The starting design was a 71-residue helical minibinder set against a bacterial 4Fe-4S ferredoxin-type domain-containing protein.

Target: MSLFRSPLRPPGAAAEKDFTRLCVRCGQCVEVCPHQCLELMGGFGRERRTPRVTPRRAPCRLCMKCPPACPSGALDPSITDMHRAGMGRAYILRDRCHNYTDGTICMTCYDRCPLRGKAVVLSGGITPAVTTACVGCGVCEYVCPVKAVEVLPASAPGVPPTAAPTLKVPGGGA

Starting binder: LDAEVERIVRLLIRSQRHYREYGHSRDDMFADEKMTARVIRAMLGGRVSDREVRALARRIARRVREARAAQ

A model of the two together, with the target as the first chain:
Amino acid sequence: MSLFRSPLRPPGAAAEKDFTRLCVRCGQCVEVCPHQCLELMGGFGRERRTPRVTPRRAPCRLCMKCPPACPSGALDPSITDMHRAGMGRAYILRDRCHNYTDGTICMTCYDRCPLRGKAVVLSGGITPAVTTACVGCGVCEYVCPVKAVEVLPASAPGVPPTAAPTLKVPGGGA
Amino acid sequence: LDAEVERIVRLLIRSQRHYREYGHSRDDMFADEKMTARVIRAMLGGRVSDREVRALARRIARRVREARAAQ
Repeated sequence: MSLFRSPLRPPGAAAEKDFTRLCVRCGQCVEVCPHQCLELMGGFGRERRTPRVTPRRAPCRLCMKCPPACPSGALDPSITDMHRAGMGRAYILRDRCHNYTDGTICMTCYDRCPLRGKAVVLSGGITPAVTTACVGCGVCEYVCPVKAVEVLPASAPGVPPTAAPTLKVPGGGA
Repeated sequence: LDAEVERIVRLLIRSQRHYREYGHSRDDMFADEKMTARVIRAMLGGRVSDREVRALARRIARRVREARAAQ
């Protein structure tokens, strides 16, 4: 809804204030993406022609091809490990997820997560939970049959950075 | 144990309906013995042996497949 929501950037992106300055709007990240998950933004302003991911259209699959393709460093070419993609954080909306509201077993977000077992774990063996290892790729938002998963970009207020390899489930609430 | 098995069957049938209702292409995953075994281990913990898990998974998956055909 809001036109002012921060975009979800490709893996390895610099902080948003630096990203729009560094990006030369060449589209090479879009061309190399084998999953066609990147598109250049329209409109006016500093974000125009910069890349974004819209998970419900096409999520990032963490192939990590786009950072080395960036000529300007807007995507850090040294970020080749998908665990360091740093795109954002997924949130399971517990009032919408049927696993949380009525116990229906649905682990689609876990099964489809490229980092399953680290970024998404099965609390109690059957209930998906997002941990601090989440990199915000958006697969879980794309695959959720009831739209109970929302990915917020790393630049959004209140989104914590991806933790080092120590896996923790973020606290309840949200 | 029998009451817990019935609870697992009802839960998997409901979960299968959830997938079908929302147009998800994997509405048969809860009739799969591997998925069923995972649920058995999660809900019964260490109260069943690996042999018992395999036997229960086959039995429960069959019942879920039958319920899917009626949906």

Every structure and binding outcome here came from computation, with nothing measured.

The binder's Leu11, Ser15, Phe30 and Val39 gathered around Ile105 on a target loop. Along its first helix, His18 and Tyr19 hydrogen-bonded to the target's His98 and Thr108 respectively, while Tyr22 lay against the target's Pro145 and Val146. Its third helix reached the target's Met107, Leu122 and Ile126.

## Step 1: Positions 16, 29 and 39

With binder Gln16 changed to Ala, Met29 to Glu and Val39 to Ala, the design was predicted to bind worse than the start. It could not be placed reliably on the target. Only Val39 had made a steady contact, with the target's Ile105, so trimming it may have left a gap, though the other mutations could also have mattered.

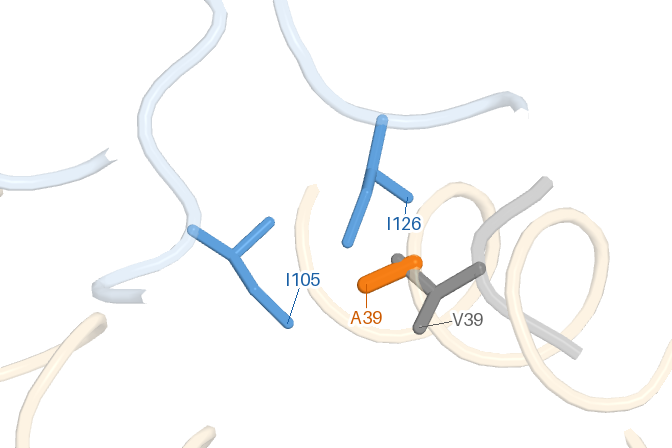
Val39 to Ala near Ile105 and Ile126, with the old side chain gray, the new one orange and target residues blue. Dashes in these pictures mark polar contacts in a single prediction; the discussion ignores those that don't recur across predictions.

## Step 2: Positions 19, 24 and 30

Changing Tyr19 to Glu, His24 to Leu and Phe30 to Tyr ranked below the start for predicted binding. No dependable complex emerged. All three original rings had touched the target: Tyr19 at Cys106 and Thr108, His24 at Thr108 and Pro145, and Phe30 at Ile105. A charge or hydroxyl near these largely nonpolar groups may have been costly.

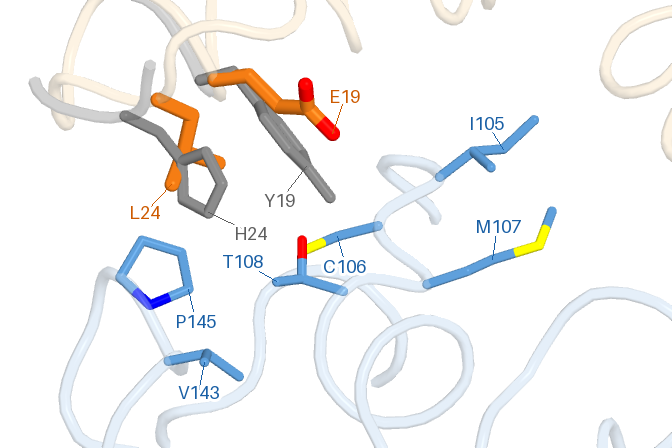
Tyr19 to Glu and His24 to Leu, with target residues including Cys106, Thr108 and Pro145.

## Step 3: Positions 18 and 29

When His18 went to Phe and Met29 to Tyr, the modelled interaction benefited, making this the best design so far. Phe18 gave up the hydrogen bond to the target's His98 but kept contact with His98, Thr104 and Cys106 and added Pro145 and Val146, nonpolar neighbours that suit a greasy ring. On the second helix, Tyr29 gained a hydrogen bond to the target's Asp111. Either mutation could have helped.

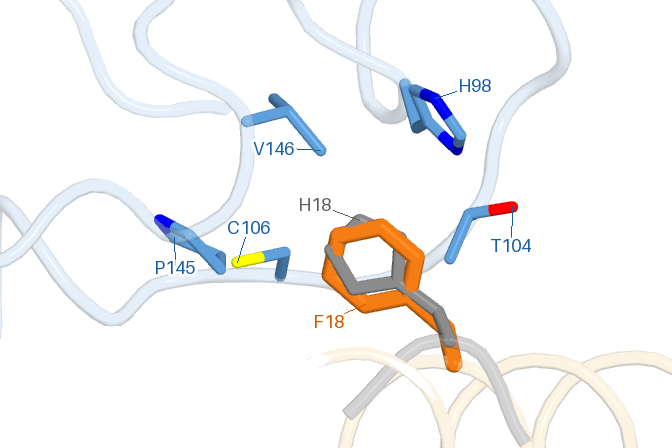
His18 to Phe among the target's His98, Thr104, Cys106, Pro145 and Val146.

## Step 4: Positions 24 and 30

His24 to Asn with Phe30 to Leu tied with the best design so far in predicted binding and was not kept. Asn24, in a binder loop, lost touch with the target's Pro145, and the smaller Leu30 no longer reached Ile105. Meanwhile, binder Arg14 formed a salt bridge with the target's Asp102, perhaps offsetting those losses.

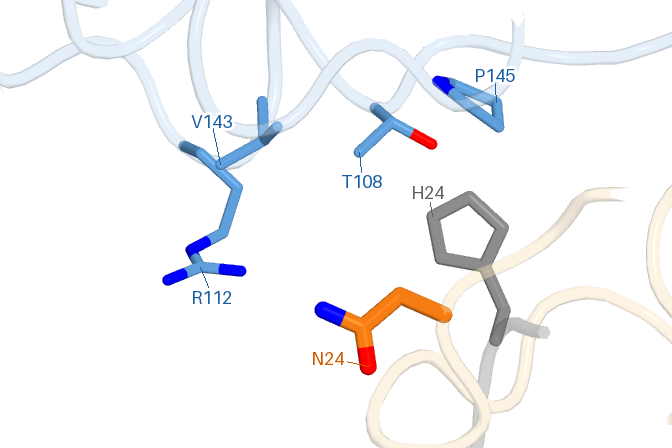
His24 to Asn, with target residues including Thr108 and Pro145.

## Step 5: Positions 24 and 38

Changing His24 to Tyr and Arg38 to Tyr reduced predicted binding, so the step 3 design stayed. Tyr24 met the target's Pro145 just as histidine had. On the third helix, Arg38 had rested against the target's Met107 and Leu122, but Tyr38 kept only Leu122. A rigid ring may follow that surface less well than a long, flexible side chain.

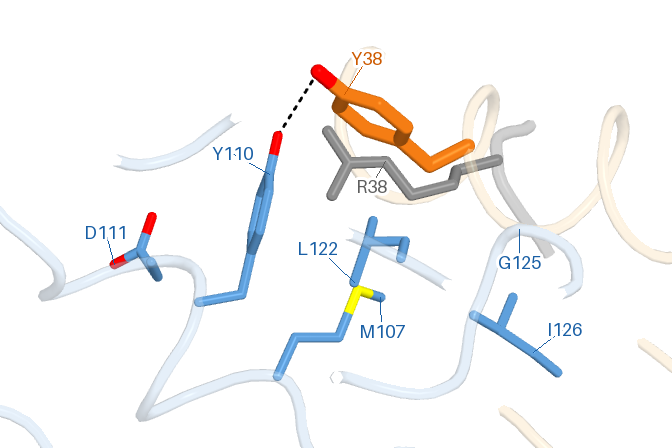
Arg38 to Tyr, with target residues including Met107, Asp111 and Leu122.

## Step 6: Positions 11 and 24

Leu11 to Ile with His24 to Pro was predicted to bind more loosely than the best design so far. Ile11 still touched the target's Ile105, Pro24 lost Pro145, and binder Arg38 gained a salt bridge to the target's Asp111. These contacts do not clearly explain the decline, though proline might have constrained the binder's loop awkwardly.

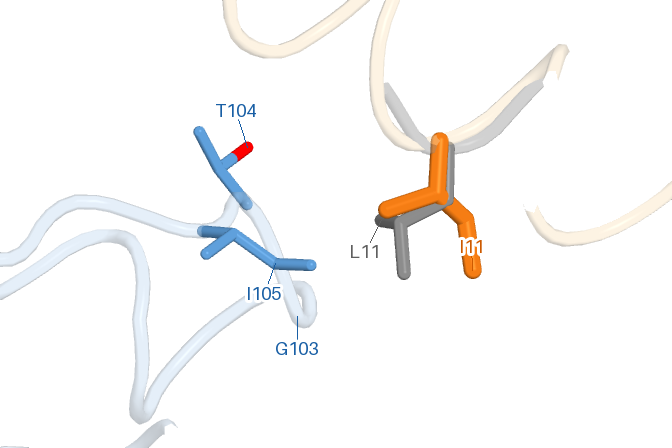
Leu11 to Ile beside the target's Gly103, Thr104 and Ile105.

## Step 7: Positions 22 and 42

The form with Tyr22 changed to Glu and Ala42 to Phe performed worse in prediction than the best design so far. Its position on the target was uncertain. Tyr22 had covered the target's His98, Pro145 and Val146, a patch that would seem ill suited to a carboxylate. Ala42 had sat against the target's Gly125 and Ile126, but the effect of enlarging it could not be separated out.

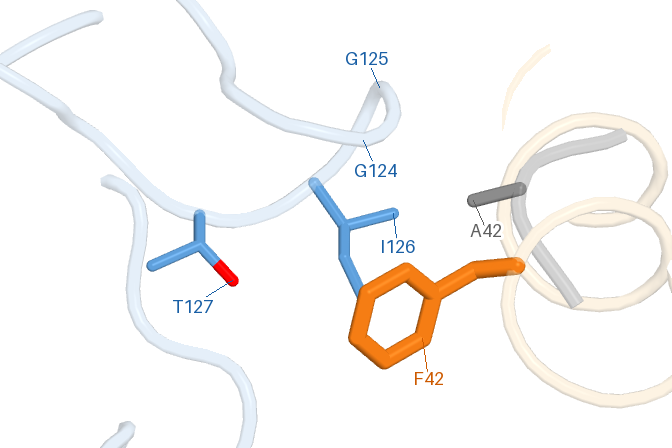
Ala42 to Phe near the target's Gly124, Gly125, Ile126 and Thr127.

## Step 8: Positions 39 and 42

Val39 to Ala with Ala42 to Ser ranked far below the best design so far for computed binding. The model found no convincing arrangement. Val39 had grazed the target's Ile105 and Ile126, and Ala42 had touched Gly125 and Ile126. Making this face of the third helix smaller and more polar probably suited those isoleucines poorly.

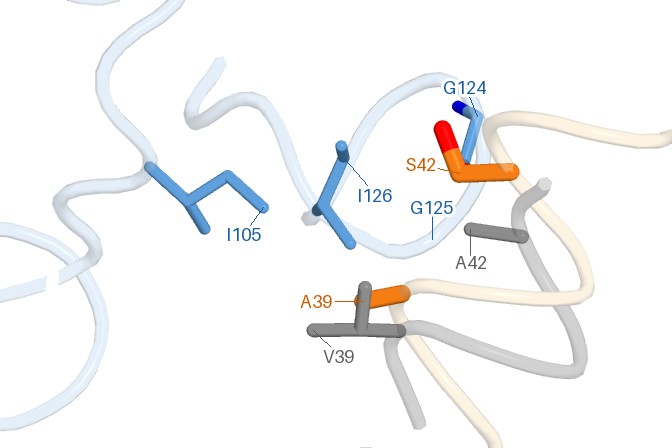
Ala42 to Ser and Val39 to Ala, with target residues including Ile105 and Ile126.

## Step 9: Positions 11, 15 and 18

With Leu11 changed to Phe, Ser15 to Pro and Phe18 to Ile, the predicted interaction suffered badly, and the step 3 design remained in place. No reliable complex formed. Leu11 and Ser15 had both touched the target's Ile105, with Ser15 hydrogen-bonding to its backbone. Proline cannot donate that bond and tends to bend helices, while isoleucine lacks the broad face Phe18 had offered. Any of the three could have contributed.

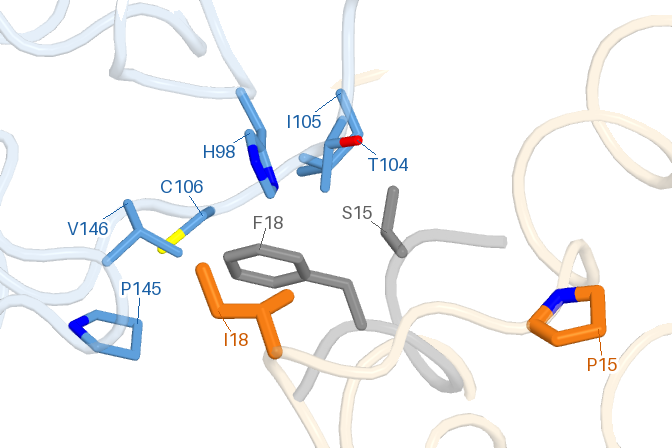
Phe18 to Ile and Ser15 to Pro, with target residues including His98, Ile105 and Pro145.

## Step 10: Positions 11, 24 and 29

Leu11 to Ile, His24 to Ser and Tyr29 back to Met gave the variant a large predicted advantage, and it became the best design so far. Ile11 kept the contact with the target's Ile105, Ser24 let go of Pro145, and Met29 only brushed Met107. Binder Tyr19 also lost its hydrogen bond to Thr108.

With Tyr29's bond to the target's Asp111 gone, binder Arg26 formed a salt bridge there. That charge pairing may have helped, but the contacts hardly explain so large a gain. Ile11 had also appeared in step 6, so it was no guarantee of improvement.

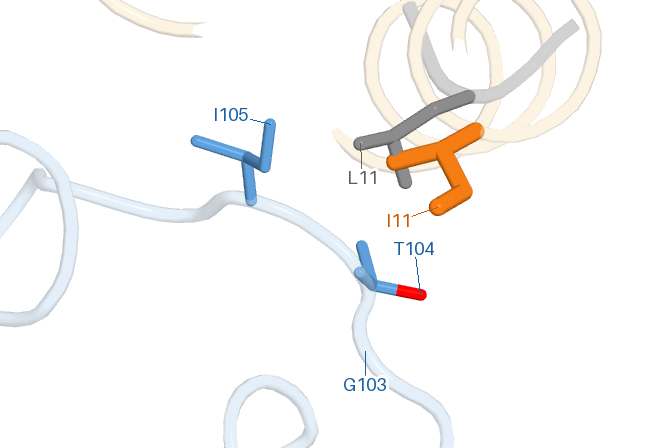
Leu11 to Ile next to the target's Gly103, Thr104 and Ile105.

## Step 11: Positions 18, 29 and 38

Changing Phe18 to Arg, Met29 to Tyr and Arg38 to Lys lowered predicted binding relative to the step 10 design. Arg18 gained a salt bridge to the target's Asp102 but lost Cys106, Pro145 and Val146. Tyr29 regained its bond to Asp111, and Lys38 touched Met107 instead of Gly125 and Ile126. Elsewhere, binder Tyr22 bonded to His98, while Arg14 lost a bond to Thr104. The new polar contacts apparently did not repay the losses.

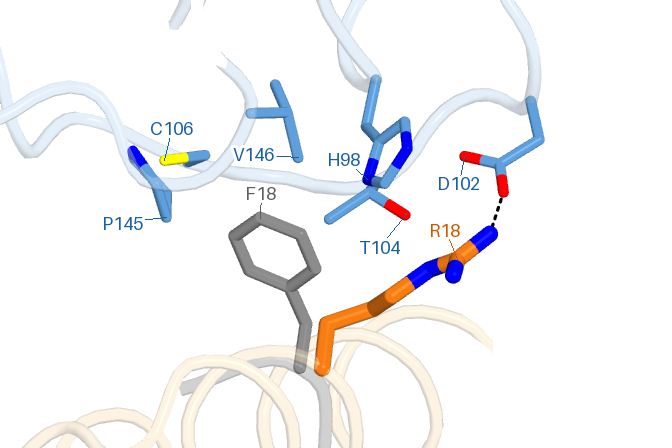
Phe18 to Arg, with target residues including His98, Asp102 and Pro145.

## Step 12: Positions 18, 22 and 54

Phe18 to Leu, Tyr22 to Pro and Arg54 to Glu was expected to bind far more loosely than the best design so far. The binder had no trustworthy placement. Both rings over the target's Pro145 and Val146 were gone, and a proline had entered the first helix. Arg54, on the fourth helix, had made no lasting target contact, making it a less obvious cause.

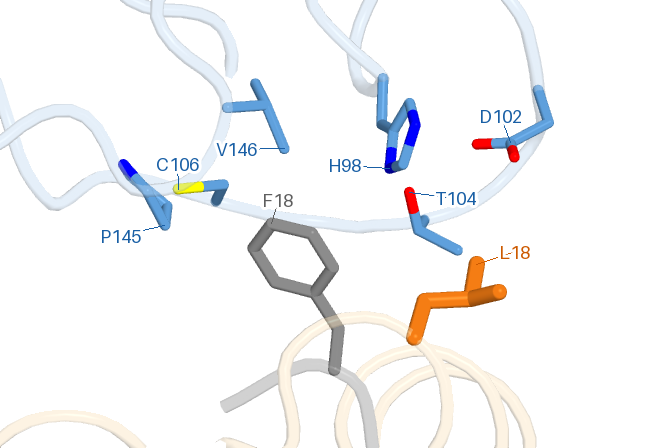
Phe18 to Leu, with target residues including Cys106, Pro145 and Val146.

## Step 13: Positions 38 and 39

The form with Arg38 changed to His and Val39 to Ala fared far worse in prediction than the best design so far. The modelled complex was again uncertain. Arg38 had lain along the target's Gly125 and Ile126, and Val39 against Ile105. Every variant carrying Ala39 had now declined, suggesting that valine's bulk mattered, although it was never changed alone.

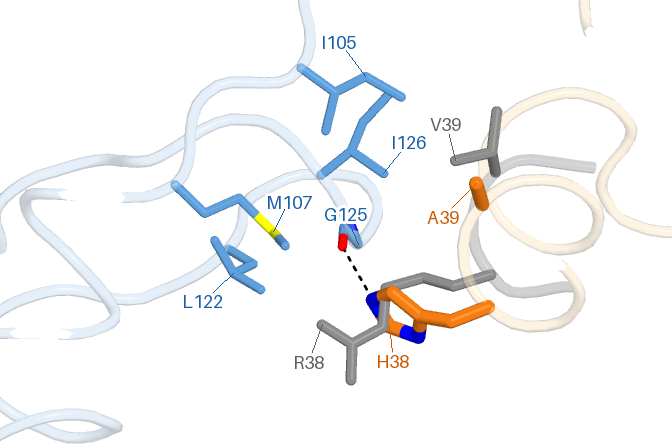
Arg38 to His and Val39 to Ala, with target residues including Ile105, Gly125 and Ile126.

## Step 14: Positions 24 and 42

Ser24 to Asn with Ala42 to Tyr ranked higher for predicted binding and became the best design so far. Asn24 made glancing contact with the target's Thr108, while Tyr42 kept Ile126 and extended to Gly124. Binder Tyr22 traded its Val146 contact for a hydrogen bond to Thr108. Glycine leaves backbone exposed for a ring to lie against, which may have favored Tyr42. If so, Glu22 may have been the problem in step 7, though neither step isolated position 42.

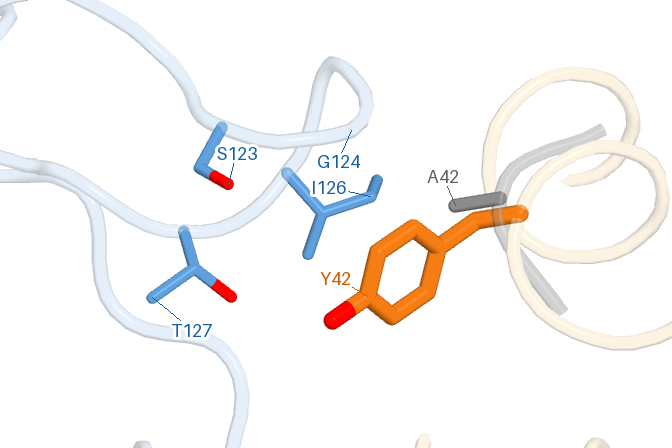
Ala42 to Tyr near the target's Ser123, Gly124, Ile126 and Thr127.

## Step 15: Positions 18 and 38

With Phe18 changed to Arg and Arg38 to Lys, the computed interaction suffered heavily against the step 14 design. Arg18 paired with the target's Asp102 but kept only His98 from the ring's contacts. Lys38 lost arginine's hydrogen bond to the Gly125 backbone. Binder Arg14 still touched Thr104 but lost its bonds to that residue and Asp102, and Tyr22 lost its bond to Thr108. As in step 11, the salt bridge seemed a poor exchange.

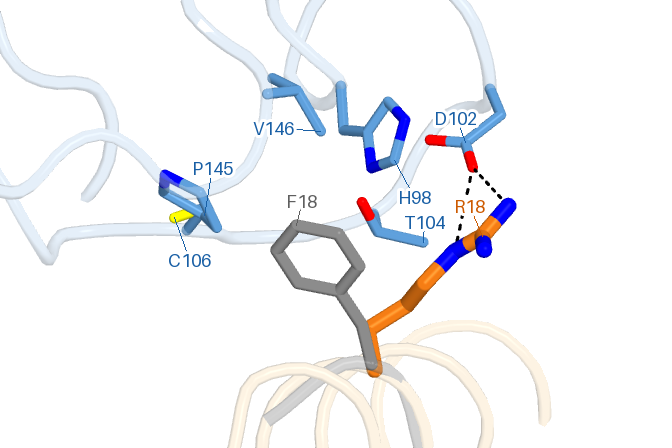
Phe18 to Arg, with target residues including Asp102, Thr104 and Val146.

## What this target wants

The step 14 design was best overall, with far better predicted binding than the start and a confidently modelled interface. It carried Leu11 to Ile, His18 to Phe, His24 to Asn and Ala42 to Tyr.

Final binder: LDAEVERIVRILIRSQRFYREYGNSRDDMFADEKMTARVIRYMLGGRVSDREVRALARRIARRVREARAAQ

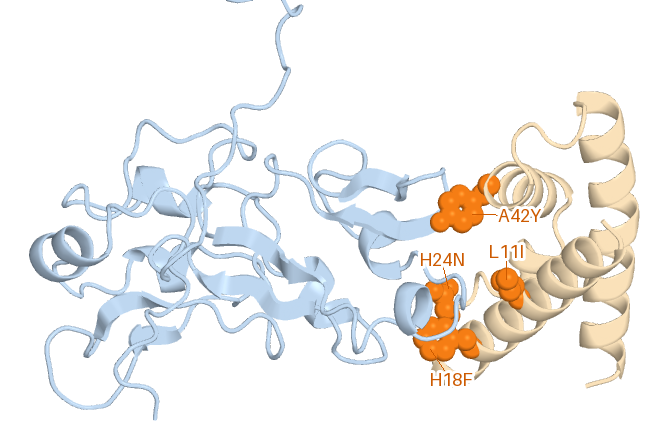
The final complex, with the target pale blue, the binder pale orange and side chains that differ from the start as orange spheres.

The predictions favor surrounding the target's Ile105 with nonpolar binder side chains (Ile11, Phe30 and Val39), while Ser15 bonds to its backbone. They favor rings along the first helix: Phe18 over the patch from His98 to Val146, Tyr19 against Cys106, and Tyr22 by Thr108 and Pro145. The binder's Met29 and Met35 cover the target's Met107, and Tyr42 lies against Gly124 and Ile126.

Binder arginines supply polar contacts: Arg14 to Asp102 and Thr104, Arg26 to Asp111, and Arg38 to the Gly125 backbone. Position 24 needed little direct contact, and the small, polar Ser and Asn both appeared in improved designs.

Since mutations always came in groups, the warnings are tentative. The predictions argue against charges in place of the rings at 18, 19 and 22, prolines in the first helix or at 24, shrinking Val39, and replacing Arg38.